# Fitting a minibinder to an acidic surface of lumazine synthase

A surface rich in carboxylates is hard to bind, because its charges are already well solvated and a partner must compensate for the water it displaces. A 90-residue minibinder faced this problem on 6,7-dimethyl-8-ribityllumazine synthase from Cupriavidus pinatubonensis, at a site formed mainly by loops and an acidic C-terminal helix.

Target sequence: MDHGFYPSNLDGEGLRIGIVQARFNEPVCAELLEACVAELEKLGVEGEDTLVVTVPGALEVPLALQKMAESGQFDALVALGAVVRGETYHFELVSNESGAGITRVGLDFNMPVANGILTVDTDEQAHARTREKGRDCARAAVEMANLVVALDSLRDQEDEEDEDDDE

Starting binder sequence: MSFVELLARDMDPSFVRRALRIFNRRPFTPKEAFQVMKRLAEKGMLEDEEFAERFARQLAEREGNEALVKVYLATIERAKRAVERARRAR

The two are predicted to dock like this:
Amino acid sequence: MDHGFYPSNLDGEGLRIGIVQARFNEPVCAELLEACVAELEKLGVEGEDTLVVTVPGALEVPLALQKMAESGQFDALVALGAVVRGETYHFELVSNESGAGITRVGLDFNMPVANGILTVDTDEQAHARTREKGRDCARAAVEMANLVVALDSLRDQEDEEDEDDDE
Amino acid sequence: MSFVELLARDMDPSFVRRALRIFNRRPFTPKEAFQVMKRLAEKGMLEDEEFAERFARQLAEREGNEALVKVYLATIERAKRAVERARRAR
């Protein structure tokens, strides 16, 4: 059986990207941000089209994302942060609630949100993953921004065909 | 000049119909606005500042949000720079 296929689209030209970065564990978060922004640039997102804000920790990330989504000024969002078991008093609470909040914002606002909050046991594990995670979040944000527009266009194309048939 | 007439000048009719359907149902995303404005810039239609401001205002008015005028003007400038960069790279 043949099937239709929409190829992934990593062209960042014209995309507006919002980034919420948690400040807890600043060295790790700085590495995450550097990798993310560098990859966004490689994908064609201009620096002036990327807005970065910071929040105290992972629990504060979802509300900032929600305010960005509500603004209508972004095509996709990225959350960056680190939750380290040995340094986070309530590791499971922070990890689960931040992740659930991020997912909720994305679905409530039809807004792609790449979750780049590392959840690890040690600082060394966090540092080992910053470049790959930051890069992967940038790529996910761009790909999903383009996919959402393409999927909305499928609905618009169907409505257009129906209108032509009624004439 | 209406928004429909602005989009129809020297542009693919199927692109114009698609843009109008999206705009009538929901505000443009930043990428969608950028795509429309990039095509207008490629045709030289955004060189006139009075035209560009009127275009941005019409988009903002259809969304009922005057604060978007600045956003759409910024998008116009992004699109014009993107076209200029593409021409220099050739």
């Amino acid at each position: 059986m043949d099937h239709g296929f929409y190829p992934s689209n990593l062209d960042g030209e014209g995309l507006r990207i919002g980034i919420v970065q948690a400040r807890f564990n600043e060295p790790v978060c700085a590495e995450l941000l550097e990798a993310c922004v560098a990859e966004l640039e490689k994908l064609g997102v201009e620096g002036e089209d990327t807005l970065v804000v910071t929040v105290p920790g992972a629990l504060e990330v979802p509300l900032a994302l929600q305010k960005m989504a509500e603004s209508g000024q972004f095509d996709a969002l990225v959350a960056l942060g680190a939750v380290v078991r040995g340094e986070t008093y309530h590791f499971e609470l922070v990890s689960n609630e931040s992740g659930a909040g991020i997912t909720r914002v994305g679905l409530d606002f039809n807004m792609p949100v790449a979750n780049g909050i590392l959840t690890v046991d040690t600082d060394e594990q966090a540092h080992a993953r910053t470049r790959e995670k930051g890069r992967d979040c940038a790529r996910a944000a761009v790909e999903m921004a383009n996919l959402v527009v393409a999927l909305d266009s499928l609905r618009d194309q169907e409505d257009e065909e129906d209108e032509d048939d009624d004439e | 000049m209406s928004f429909v007439e602005l989009l129809a000048r020297d542009m693919d009719p199927s692109f114009v119909r698609r843009a109008l359907r999206i705009f009538n149902r929901r505000p443009f995303t930043p990428k969608e606005a950028f795509q429309v404005m990039k095509r207008l810039a490629e045709k030289g239609m955004l060189e006139d500042e009075e035209f560009a401001e009127r275009f941005a205002r019409q988009l903002a008015e259809r969304e009922g949000n005057e604060a978007l005028v600045k956003v759409y003007l910024a998008t116009i400038e992004r699109a014009k720079r993107a076209v200029e960069r593409a021409r220099r790279a050739r």

All structures and outcomes described here were computed, and none was measured. Each mutant of the binder was made from the best design so far, the incumbent, and compared with it.

## 1. Ala19Val

Ala19, in binder helix 2, had no consistent contact with the target. The calculation was indifferent to its replacement by valine, and the starting design remained the incumbent. Val19 likewise found no partner, although nearby binder Arg21 shifted its salt bridge from target Glu163 to Asp164.

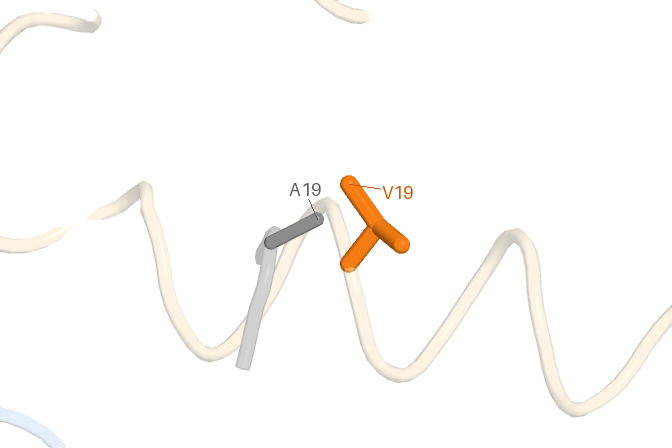
Ala19Val is shown with the old side chain gray and the new one orange; target residues, blue in close-ups, are too distant to appear here. The close-ups each come from a single predicted structure, whose polar contacts are dashed; only those that persist from model to model count as bonds in the text.

## 2. Arg21Val/Arg78His

Arg21, in binder helix 2, lay against target Asp159 and Glu160 and paired with Glu163. Arg78, in helix 5, paired with target Asp49 and hydrogen-bonded to the backbone of Gly14. The double mutant was strongly disfavored by the calculation, and it could not be placed reliably on the target. Removing cations from two separate acidic patches may have been responsible, but the cost could not be divided between them.

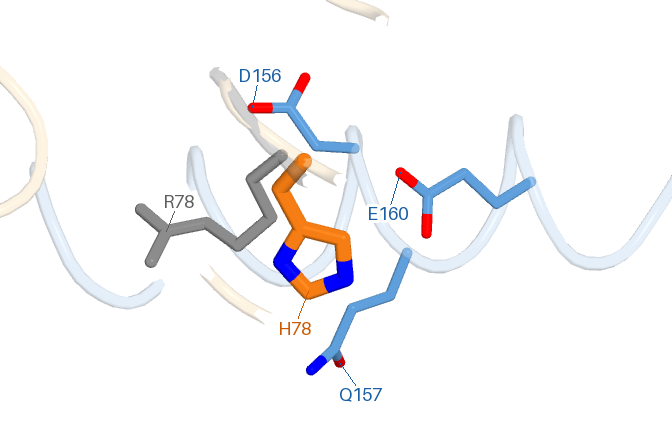
Arg78His is shown with target Asp156, Gln157 and Glu160, the old binder being laid onto the new pose.

## 3. Arg21His/Phe34Arg/Lys38His

Along with Arg21 and its link to the acidic helix, this mutant altered two residues of binder helix 3. Phe34 had rested on target Glu13 and Gly14, while Lys38 formed a salt bridge with Glu13. The calculation disfavored the combination heavily, and no dependable binding geometry emerged. Histidine is shorter than arginine or lysine and mostly uncharged, and Arg34 may have replaced the aromatic packing poorly, but no single mutation could be blamed.

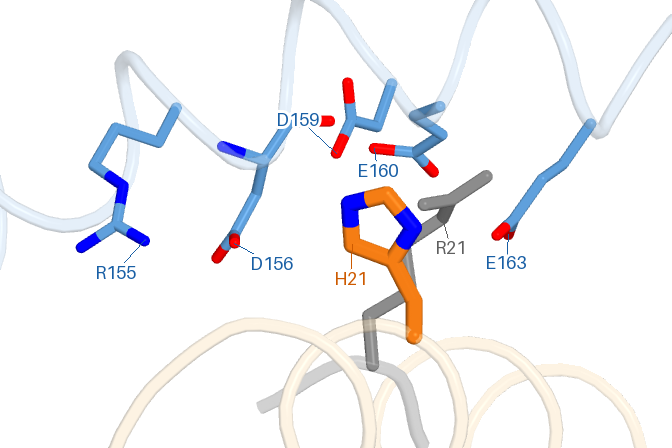
Arg21His is shown with target Arg155, Asp156, Asp159, Glu160 and Glu163.

## 4. Arg21Glu

This mutation reversed the charge of binder Arg21, beside target Asp159, Glu160 and Glu163. It was neither favored nor disfavored, and was not retained. Glu21 sat near the like charge of target Glu160, while binder Arg18 gained hydrogen bonds to target Ser153, perhaps in compensation. Arg21 thus appeared dispensable, which cast suspicion on the other mutations in mutants 2 and 3.

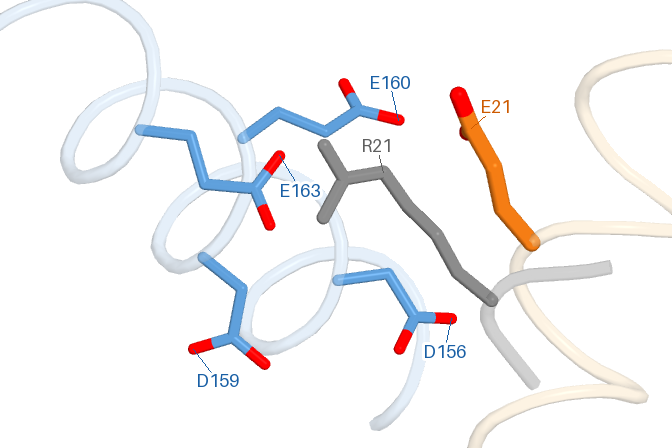
Arg21Glu is shown with target Asp156, Asp159, Glu160 and Glu163.

## 5. Ala52Arg

Ala52 lay in binder helix 4 and made no lasting contact with the target. Arginine there was sharply disfavored by the calculation, leaving the arrangement of the complex uncertain. Interface contacts did not explain this; the large, charged side chain may have disturbed the binder's own helix packing.

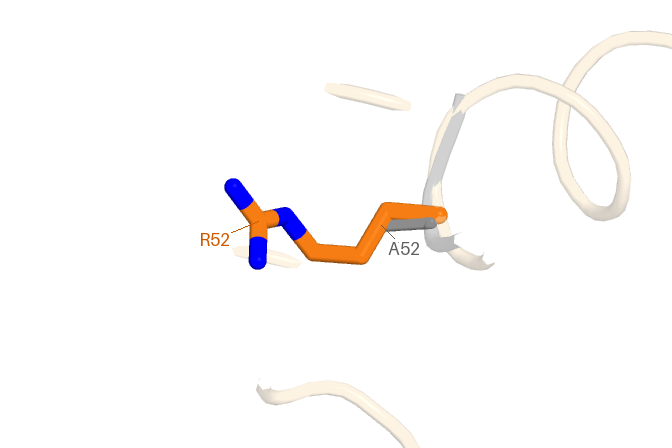
Ala52Arg is shown with the old binder laid onto the new pose and no target residue near enough to draw.

## 6. Lys31Leu

Lys31, in binder helix 3, lay against target Gly14 and Leu15, hydrogen-bonded to the backbone of Glu13, and used its own backbone to bond to Asp75. Leucine left the calculated standing about the same, so lysine stayed. Leu31 lost the Glu13 bond, kept the other contacts and also reached target Val149. The hydrocarbon portion of lysine therefore seemed to matter more than its charge.

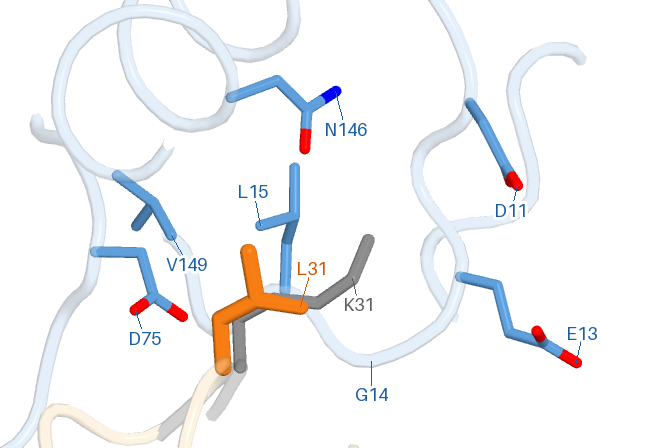
Lys31Leu is shown among target residues including Gly14, Leu15, Asp75 and Val149.

## 7. Pro30Val/Lys31Asn

Binder Pro30 nestled against target Arg16, Gln73, Phe74 and Asp75, next to Lys31 on target Gly14 and Leu15. Replacing both was disfavored by a wide margin, and the model offered no trustworthy placement. Proline often suits the start of a helix, and asparagine has little hydrocarbon to offer, so either mutation could have unsettled this patch.

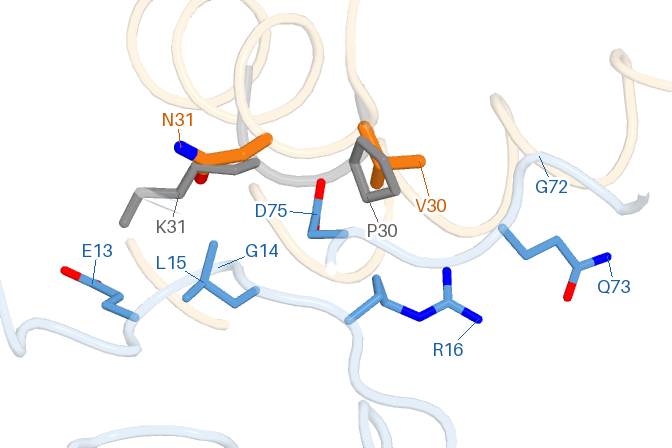
Pro30Val/Lys31Asn is shown with target residues including Gly14, Leu15, Arg16, Gln73 and Asp75.

## 8. Met11Leu/Ala19Val/Glu63Arg

Binder Met11 in a loop, Ala19 in helix 2 and Glu63 in helix 4 all lacked regular target partners. The triple mutant was favored by the calculation and became the incumbent. Of the new side chains only Arg63 touched the target, at Gly72; elsewhere, binder Leu68 settled against target Gln73. Exchanging an anion for a cation plausibly suited the acidic target, and Ala19Val alone had been neutral, but a contribution from Leu11 or from the combination remained possible.

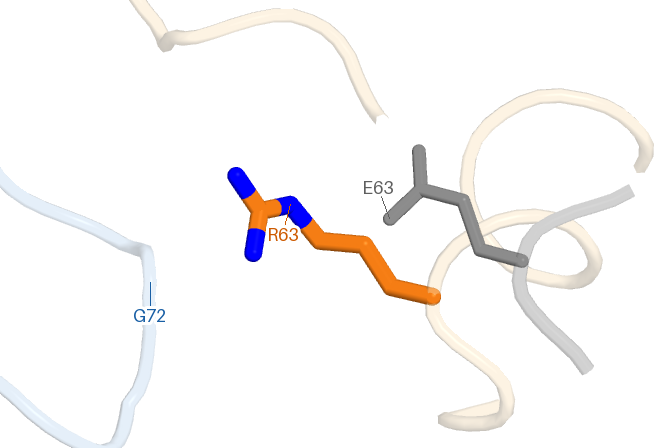
Glu63Arg is shown with target Gly72.

## 9. Phe23Tyr

A hydroxyl was added to binder Phe23, a helix 2 residue with no persistent target contact. The calculation favored the tyrosine, and this mutant took over as incumbent. Tyr23 did not engage the target either. Salt bridges shifted nearby, with binder Arg25 gaining target Asp152 and binder Arg26 losing target Asp156, so the benefit was probably indirect.

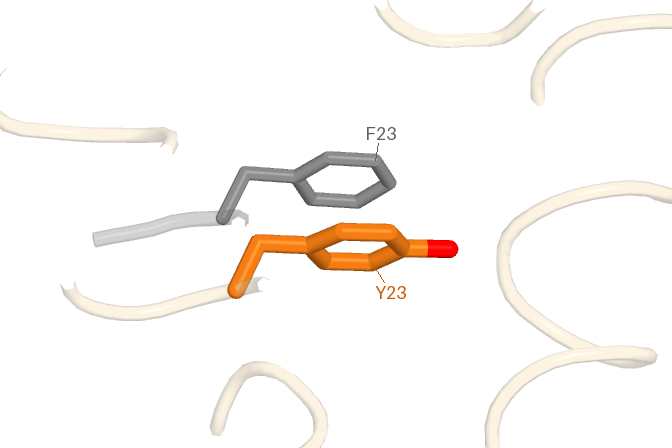
Phe23Tyr is shown with no target residue close enough to draw.

## 10. Lys31Gln

Binder Lys31, still lying along target Glu13, Gly14 and Leu15, was changed to glutamine. This mutant was strongly disfavored and yielded no reliable docking arrangement. Loss of charge alone could not account for that, since leucine had been tolerated in the starting background. More likely, a polar amide was ill suited to a place where leucine and the lysine stem supplied nonpolar packing, a reading also consistent with the Asn31 double mutant.

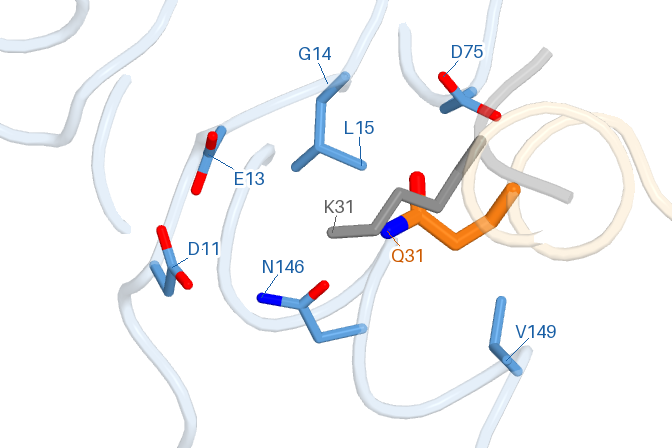
Lys31Gln is shown among target residues including Glu13, Gly14, Leu15, Asp75 and Val149.

## 11. Phe15His

Phe15, in binder helix 2, had no stable target contact. Histidine was disfavored by the calculation and was dropped. His15 also lacked a partner, but binder Arg25 lost its salt bridges to target Asp152 and Asp156, and binder Glu5 approached the like charge of target Asp11. The more polar ring may have altered the packing that positioned the binder's first helices.

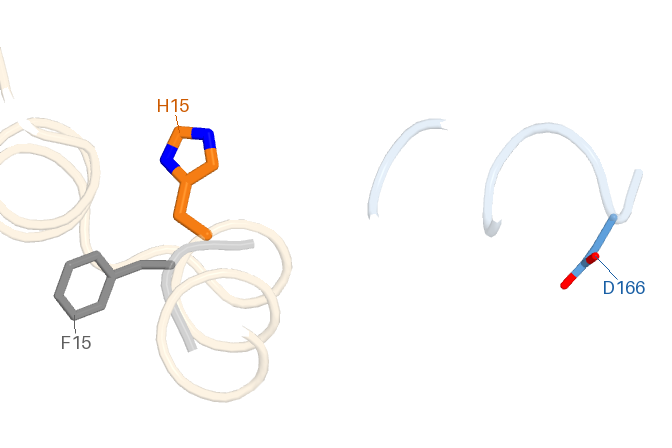
Phe15His is shown with target Asp166.

## 12. Arg18Lys/Arg63Ala

Binder Arg18, in helix 2, had no regular partner, whereas Arg63 touched target Gly72. The calculation showed no real preference, and the incumbent kept both arginines. Neither new residue engaged the target. The Gly72 contact thus looked nonessential, which cautioned against crediting it for the gain in mutant 8.

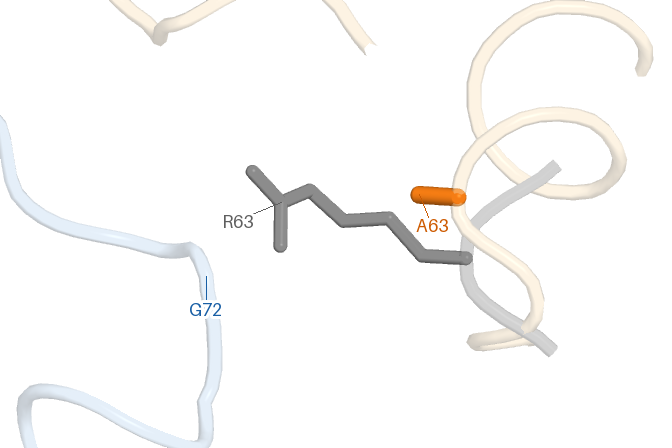
Arg63Ala is shown with target Gly72.

## 13. Thr29Arg/Pro30Trp

Thr29, in the binder loop before helix 3, only grazed target Asp75 and Val149, while Pro30 sat against target Arg16 and Gln73 through Asp75. Favored by the calculation, the double mutant became the incumbent.

Arg29 formed a salt bridge with target Asp152, hydrogen-bonded to the backbone of Asn110 and lay across Val148 and Val149. Trp30 kept proline's partners and hydrogen-bonded to the backbone of target Gly72 and, through its own backbone, to Asp75. Arginine seemed well matched to this mixed surface, with a stem for the valines and a charged tip for the carboxylate, although the two mutations were not tested separately.

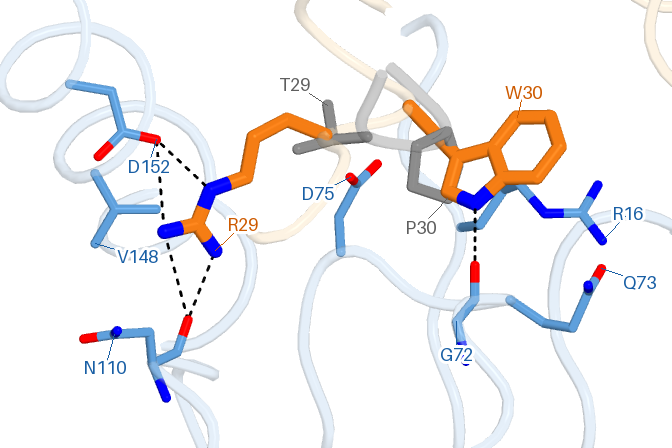
Thr29Arg/Pro30Trp is shown with target Arg16, Gly72, Gln73, Asp75, Asn110, Val148 and Asp152.

## 14. Trp30Pro/Gln58Arg

Binder Trp30, which covered target Arg16 and the loop from Gly72 to Asp75, reverted to proline, and Gln58, a helix 4 residue without a target partner, became arginine. The mutant came out about level in the calculation, so the incumbent stood. Pro30 touched target Arg16, Phe74 and Asp75 without tryptophan's hydrogen bonds, and Arg58 made no lasting contact. This suggested that Arg29 had supplied much of the preceding gain, unless Arg58 masked a loss.

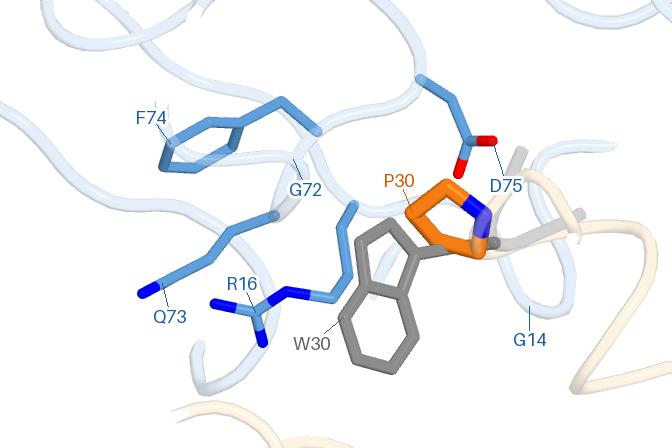
Trp30Pro is shown with target Gly14, Arg16, Gly72, Gln73, Phe74 and Asp75.

## What the predictions favored

The best design was mutant 13, which carried Met11Leu/Ala19Val/Phe23Tyr/Thr29Arg/Pro30Trp/Glu63Arg. It was strongly favored over the start, although its predicted interface was only moderately confident.

Final binder sequence: MSFVELLARDLDPSFVRRVLRIYNRRPFRWKEAFQVMKRLAEKGMLEDEEFAERFARQLAERRGNEALVKVYLATIERAKRAVERARRAR

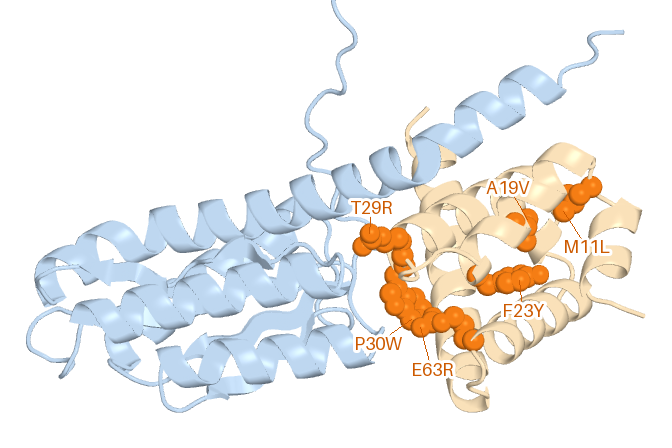
The final complex is shown with the target pale blue, the binder pale orange and the side chains that differ from the start as orange spheres.

The predictions favored an interface centered on binder positions 29 to 31: arginine at 29 to span the target's valines and reach Asp152, tryptophan or proline at 30 against the target's Asp75 loop, and the hydrocarbon of lysine or leucine at 31. They also supported keeping the binder's aromatic Phe34 and cationic Lys38 and Arg78, though only on the evidence of combined mutations. Away from direct contact, they preferred tyrosine at 23.

The changes to avoid were a polar amide at binder position 31, histidine at 15 and arginine at 52. Even against this acidic target, positive charge was not rewarded everywhere, and position 21 tolerated its reversal. Charge appeared most useful where the same side chain also packed well.